# Designing a minibinder against a SnoaL-like protein

The target was a bacterial SnoaL-like domain-containing protein.

Target sequence: MTYQTPLSTSDRFEIVEQLNLHQRYIDNDASLASAQTYIGLYWPEAEFSVKDIRENVFRGVDGLKQLYDYAHSVFPLHLMRHALGTFVIDGGDNLAHVEWNWIVTWKAEKQGVVSTGTYTDRFEKRDGVWKCLSRASNVDPNWPADLFQPWVDRQETTFKAS

Starting binder sequence: SREEREMRIMKRIAEGMKKLGLDEMREELEKVIESGDREKFAELYIKNKEYLVENHPNLFYFMGMFVFLNLPDDFERVRKRLKEQ

Computed backbone of the complex, before any changes:
Amino acid sequence: MTYQTPLSTSDRFEIVEQLNLHQRYIDNDASLASAQTYIGLYWPEAEFSVKDIRENVFRGVDGLKQLYDYAHSVFPLHLMRHALGTFVIDGGDNLAHVEWNWIVTWKAEKQGVVSTGTYTDRFEKRDGVWKCLSRASNVDPNWPADLFQPWVDRQETTFKAS
Amino acid sequence: SREEREMRIMKRIAEGMKKLGLDEMREELEKVIESGDREKFAELYIKNKEYLVENHPNLFYFMGMFVFLNLPDDFERVRKRLKEQ
């Protein structure tokens, strides 16, 4: 697609801030306020698809609420952190396509990488505000090979531990 | 096939349980594997998830991702049913 107006520097910063907020408002204890804030990061007609779920698209405000509740019912997201990276942002004319990687880690006293994957997003700017219009989540098919190792608490790990 | 992939994942989970010494849980999972009863997998996960979070968090997450990606309807039916008890 050829764009007449490329994304500005401020557009790119605003989109990246939105990506950070998406993770801030789901890596937490579930609450009505947090759910409303998370859903508010999307346009009301937005769609979120998760690969390999039967009927894998969560549509609109109600669908995003179902996804939020479902994720918190399966996982203790307040103990996890989505680390973001490798953003590729392309777009113009108030539209952006974003491809980026996540790494899920434990936080607090737990340690380790749990999973990796990619998000493929579309954002749209309306009345000066960028929000997500669609997101597709794809978990990497090669889950960590040592996932079944016992959790090990290290008490006196030196800074240069081998 | 999708069913073959799901079976392989369940068998890897059972191998993990064996390596972790979780023999009772592994025997329950092997019954699930033999029957193919997906609701029984979701039940196994729900009943054990608090223990697994605390003691075997990587196994917990692997089982949780299997549920999340493959068993959304089964998980919701089982969760609702267990909550009514």

Every structure described here, and every effect on binding, came from computation rather than experiment.

## Helix 4 and the surface around target Tyr70

The first mutant combined I13L and F68Y. Binder Ile13, in helix 1, only grazed target Phe148. Binder Phe68, in helix 4, lay against target Tyr70, Ala71, Val74 and Phe75, and its backbone hydrogen-bonded to Tyr70. The pair rendered the binder less potent in the prediction. No reliable pose emerged, so the new contacts were unknown. A hydroxyl may have been hard to accommodate among these largely nonpolar neighbours, although I13L could also have contributed.

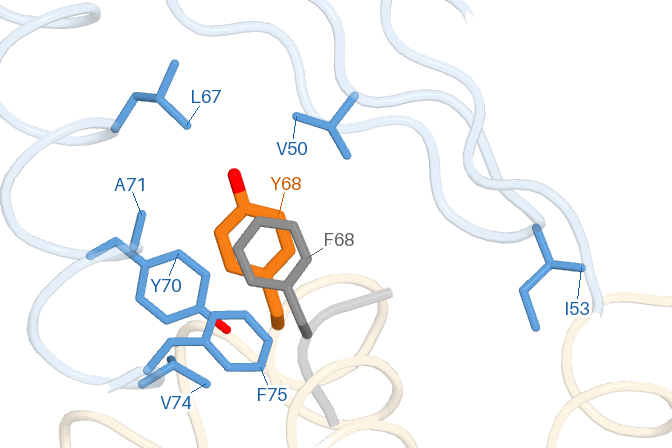
F68Y near target Tyr70, Ala71, Val74 and Phe75, with the old side chain in gray, the new one in orange and target residues in blue. Only one of the repeated predictions is pictured each time, with dashes for its possible hydrogen bonds; the text follows the consensus of the predictions, so the two can differ.

The next mutant made the changes F68L and F75L. Binder Phe75 rested on target Tyr70, Ser73 and Val74, adjoining the surface covered by Phe68. These changes seemed to hurt predicted binding badly, and the complex could not be modelled with confidence. Leucine is hydrophobic but smaller than phenylalanine and lacks its flat face, so it probably covered this patch less well. This mutant alone could not show which ring mattered more.

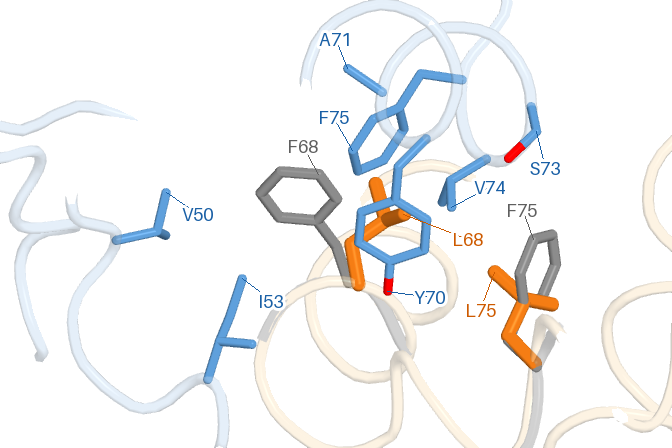
F68L and F75L, laid onto the baseline pose, near target Tyr70, Ser73, Val74 and Phe75.

## The amino terminus, helix 1 and the central contacts

R2Y replaced an arginine near the binder's amino terminus that hydrogen-bonded to the backbone of target Asp52. With this change, predicted affinity held, and the baseline was kept. Tyr2 settled against target Ile53 and Arg54. Binder Arg5 also reached Ile53 as binder Pro72 left it, and binder Glu6 formed a salt bridge with Arg54. Either the gains offset the losses or this end of the chain contributed little.

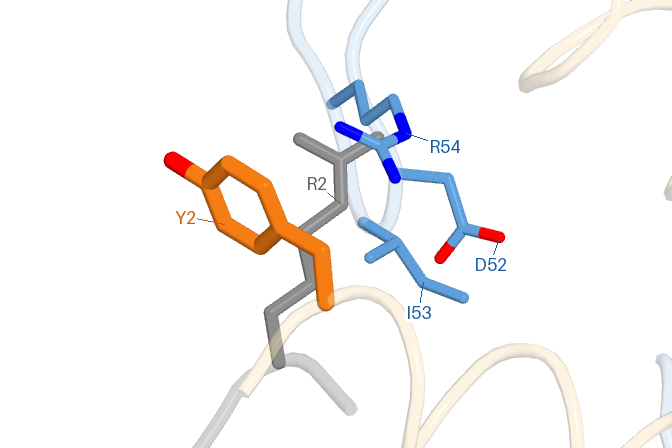
R2Y beside target Asp52, Ile53 and Arg54.

F62G and F68E were tried together. Binder Phe62 nestled against target Trp143, Leu147 and Phe148, while Phe68 occupied the patch around target Tyr70. The pair rendered the binder far less potent in the model, leaving no trustworthy pose. Glycine removes the side chain and tends to destabilize helices, and glutamate is costly to bury among nonpolar groups. Either could have accounted for the loss.

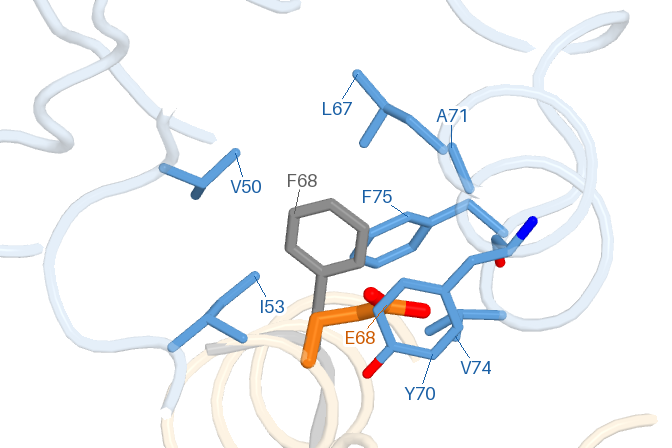
F68E, superimposed on the baseline pose, near target Tyr70, Ala71, Val74 and Phe75.

L20E put a charge in helix 1, where binder Leu20 had no lasting contact with the target. The change seemed to do nothing to predicted binding. Glu20 made no lasting contact either, although binder Phe62 lost touch with target Leu147. The position was probably peripheral enough to tolerate a charge.

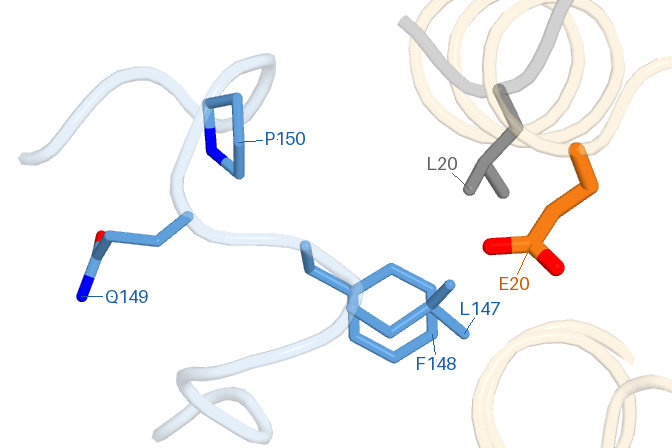
L20E with target Leu147, Phe148, Gln149 and Pro150.

F68L was then tested alone, removing the binder ring that met target Tyr70, Ala71, Val74 and Phe75. As a result, predicted affinity decreased sharply, and no dependable pose was found. This change was therefore damaging even without F75L. Hydrophobicity alone appeared insufficient at position 68, where the size and shape of the ring probably mattered.

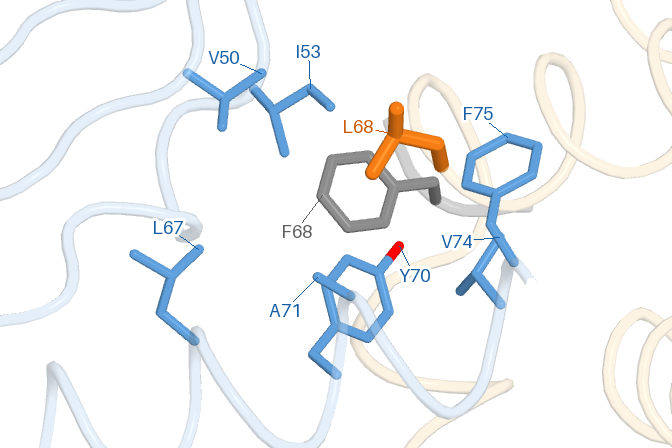
F68L near target Leu67, Tyr70, Ala71, Val74 and Phe75.

Another mutant paired F68M with L71T. Binder Leu71 only brushed target Tyr70, against which Phe68 was firmly seated. The pair rendered the binder much less potent in the prediction, again without a reliable pose. Flexible methionine may have been a poor substitute for a rigid ring, consistent with the leucine result. Threonine, which is less suited to helices than leucine, may have added to the cost.

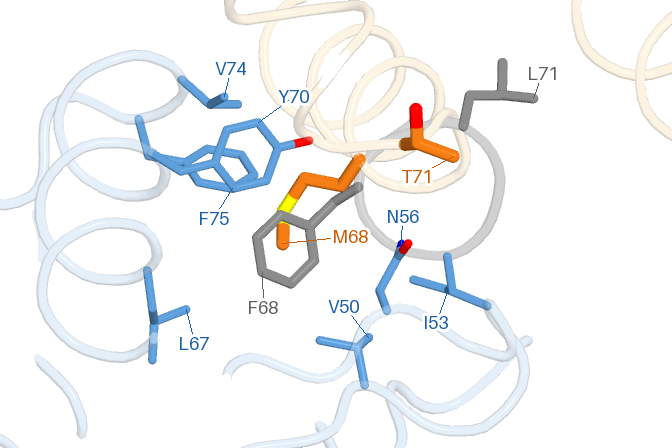
F68M and L71T near target Tyr70, Val74 and Phe75.

## Around target Trp106 and Val139

N55V and N58T altered the junction of binder helices 3 and 4. Asn55 had no persistent target contact, and Asn58 lightly touched target Trp106 and Leu147. The changes seemed to make no real difference to predicted binding. Neither new residue engaged the target steadily, while binder Tyr61 lost contact with target Met80 and binder Pro72 with target Ile53. The asparagines apparently supplied little that the interface needed.

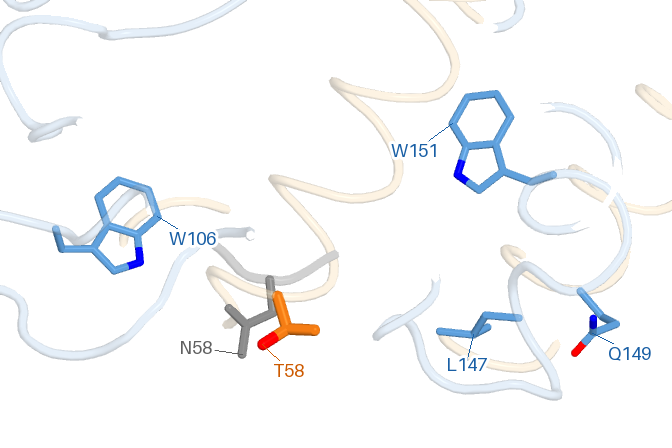
N58T with target Trp106, Leu147, Gln149 and Trp151.

F66W and L69T both fell in helix 4. Binder Phe66 skimmed target Trp143, and binder Leu69 leaned on target Val139. As a result of the pair, predicted affinity decreased, and the pose became uncertain. Tryptophan may have been too bulky, or threonine too short and polar to cover Val139. The two effects could not be separated.

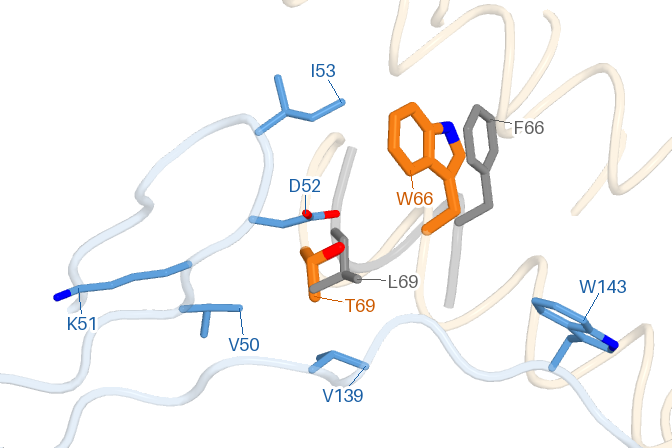
L69T and F66W near target Val50, Asp52, Val139 and Trp143.

## Target Ser73 and the strand bearing Asn56

R2L was combined with F75Y. Binder Arg2 hydrogen-bonded to the backbone of target Asp52, and binder Phe75 lay on target Tyr70, Ser73 and Val74. The pair rendered the binder more potent in the prediction, and this mutant became the baseline.

Tyr75 kept the ring's contacts and added hydrogen bonds to the backbone and side chain of Ser73. Leu2 had no steady partner, but binder Glu3 formed a salt bridge with target Arg54, and binder Arg5 and Glu6 met target Ile53 as Pro72 left it. A hydroxyl with polar partners within reach was a plausible source of the gain, although neither change was tested alone.

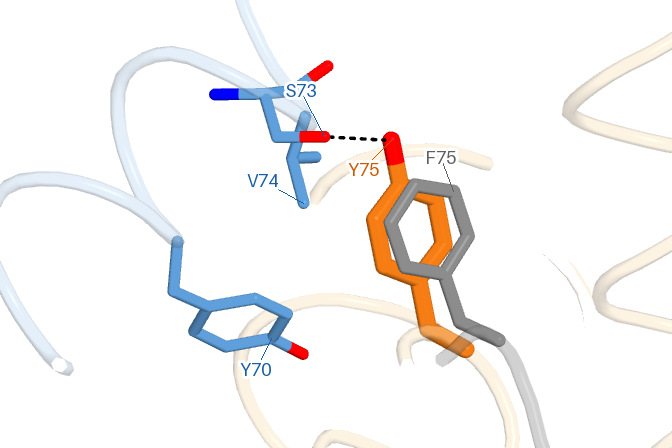
F75Y against target Tyr70, Ser73 and Val74.

P72K changed a helix 4 proline that, in the new baseline, touched target Asn56 and Tyr70. The change seemed to help predicted binding greatly, and it was carried forward. Lys72 retained both neighbours and also reached target Phe58. Binder Asn70 gained a hydrogen bond to the backbone of target Arg54, and binder Arg79 came against target Ser73. Meanwhile, binder Phe68 and Leu69 lost contact with target Leu67 and Val50, respectively.

Lysine formed no salt bridge, so its value may have come from its long hydrocarbon stem lying against aromatic rings. Removing proline also restored a backbone NH and may have let this stretch of helix settle more favorably.

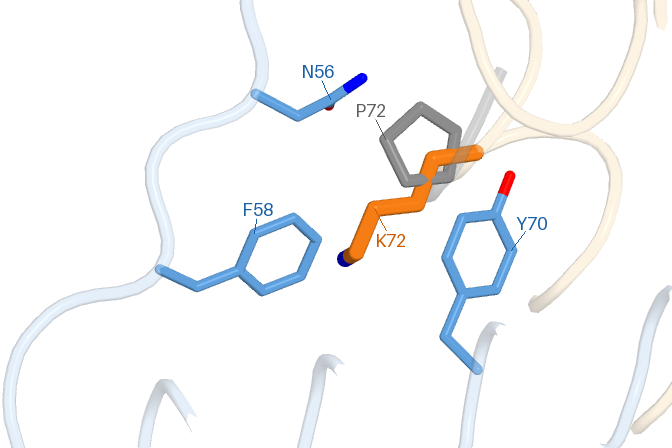
P72K beside target Asn56, Phe58 and Tyr70.

## Helices 1 and 3 along the rim

R12S shortened a binder side chain that made only glancing contact with target Pro144 and Phe148. Predicted affinity held after this change, and the baseline stayed. Ser12 just reached target Gln149. Exchanging one faint contact for another probably mattered little.

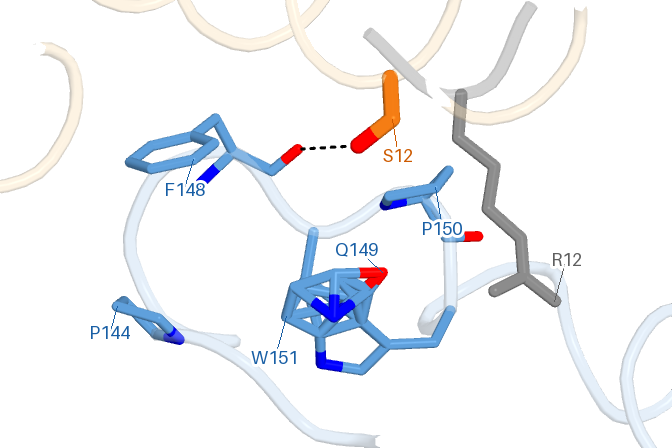
R12S with target Pro144, Phe148 and Gln149.

E54R reversed the charge of a binder residue in helix 3 that only just touched target Lys110. It rendered the binder neither more nor less potent in the model. Arg54 of the binder made no stable contact. Opposite charges near each other can look important, but this pairing was probably too loose or too exposed to water to contribute much.

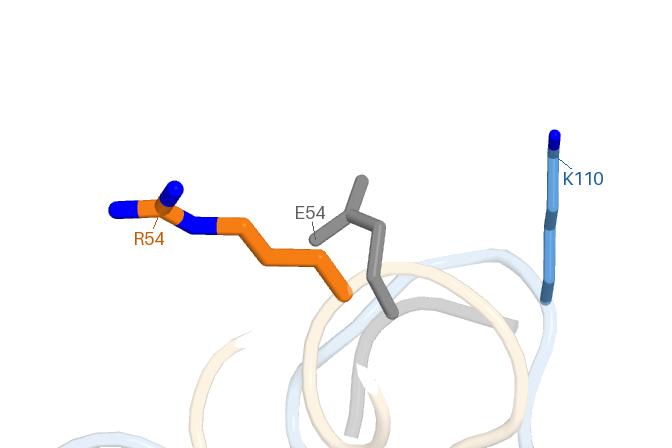
E54R near target Lys110.

I9E replaced a binder isoleucine in helix 1 that grazed target Ile53. The change seemed to hurt predicted binding, and it was not kept. Glu9 still grazed Ile53, while binder Met65 lost contact with target Trp143 and binder Leu69 regained target Val50. The direct contacts did not explain the loss well. The charge may have disturbed the binder's own packing or been repelled by nearby target Asp52.

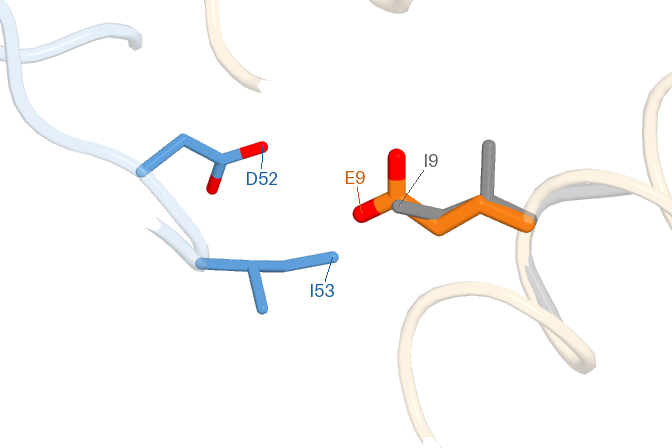
I9E near target Asp52 and Ile53.

Y45F removed the hydroxyl from a helix 3 tyrosine that rested on target Val74 and hydrogen-bonded to its backbone. As a result, predicted affinity increased, and this mutant became the baseline. Phe45 stayed against Val74 without the hydrogen bond. A polar group must shed water to enter an interface, and this bond may not have repaid that cost. The ring's nonpolar contact appeared to be the useful part.

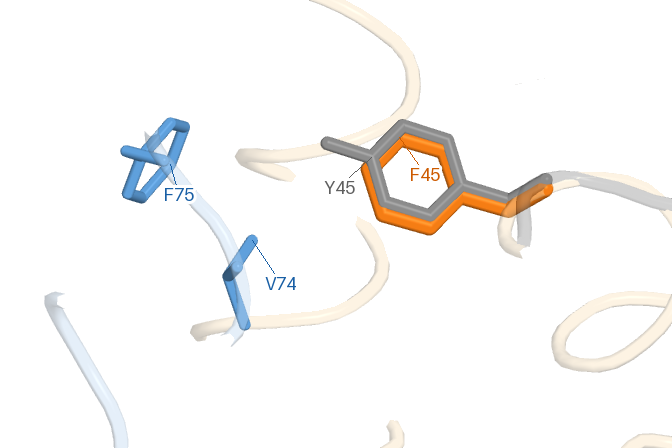
Y45F beside target Val74 and Phe75.

R12P changed binder Arg12, which in this baseline lay against target Trp143. The change seemed to do little to predicted binding and was not adopted. Pro12 met target Ala145, binder Ile9 moved onto Trp143, and binder Phe62 reached target Pro144. Proline often disrupts helices, but here the rearranged contacts may have compensated. As with serine, the result suggested that arginine was not essential at this position.

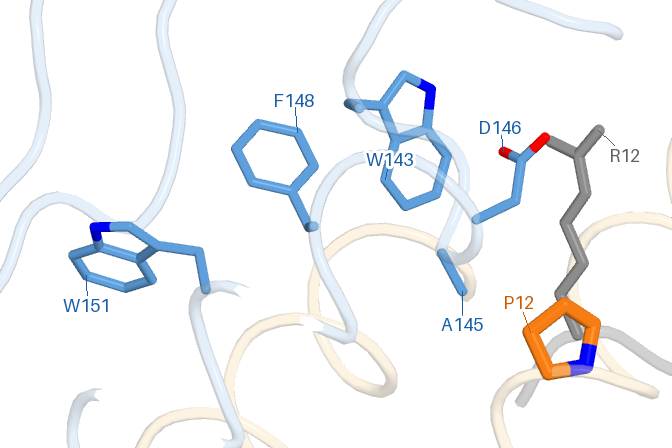
R12P with target Trp143, Ala145 and Phe148.

## The complex and what the predictions favored

The best design carried R2L, Y45F, P72K and F75Y. Its interface was modelled with confidence, and it was predicted to bind far better than the starting design.

Final binder sequence: SLEEREMRIMKRIAEGMKKLGLDEMREELEKVIESGDREKFAELFIKNKEYLVENHPNLFYFMGMFVFLNLKDDYERVRKRLKEQ

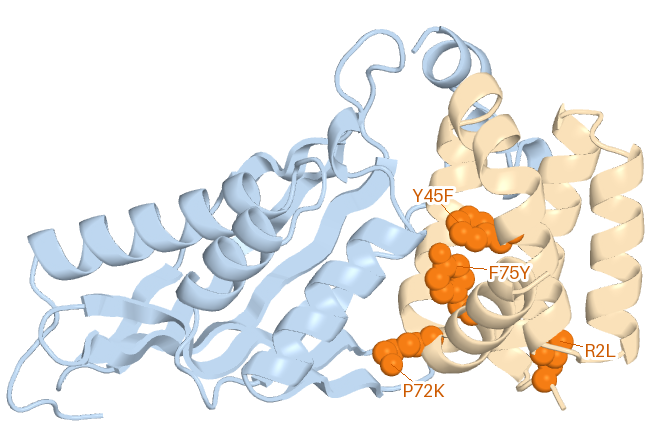
The final complex, with the target in pale blue, the binder in pale orange and side chains that differ from the start as orange spheres.

The predictions favored a largely aromatic helix 4 as the centre of the interface. Binder position 68 called for phenylalanine against target Tyr70, Ala71, Val74 and Phe75. Every mutant that replaced it fared worse, although only leucine was tested alone. Binder Phe60 and Tyr61 also covered target Phe75, reaching Trp106 and Ser115 respectively, but were never varied. Binder Phe62 met target Trp143 and Phe148, and binder Met65 and Leu69 met target Val139. Support for keeping these nonpolar came from their contacts and, for Phe62 and Leu69, from double mutants.

Around that centre, the models preferred lysine to proline at binder position 72, where a long side chain reached target Phe58. They favored phenylalanine at position 45 against target Val74 and, less certainly, tyrosine at position 75, where the hydroxyl could bond to target Ser73. Binder positions 2, 12, 20, 54, 55 and 58 tolerated the changes tried. The predictions argued against glutamate at position 9, against assuming that every hydrogen bond earns its place, and above all against giving up the ring of Phe68.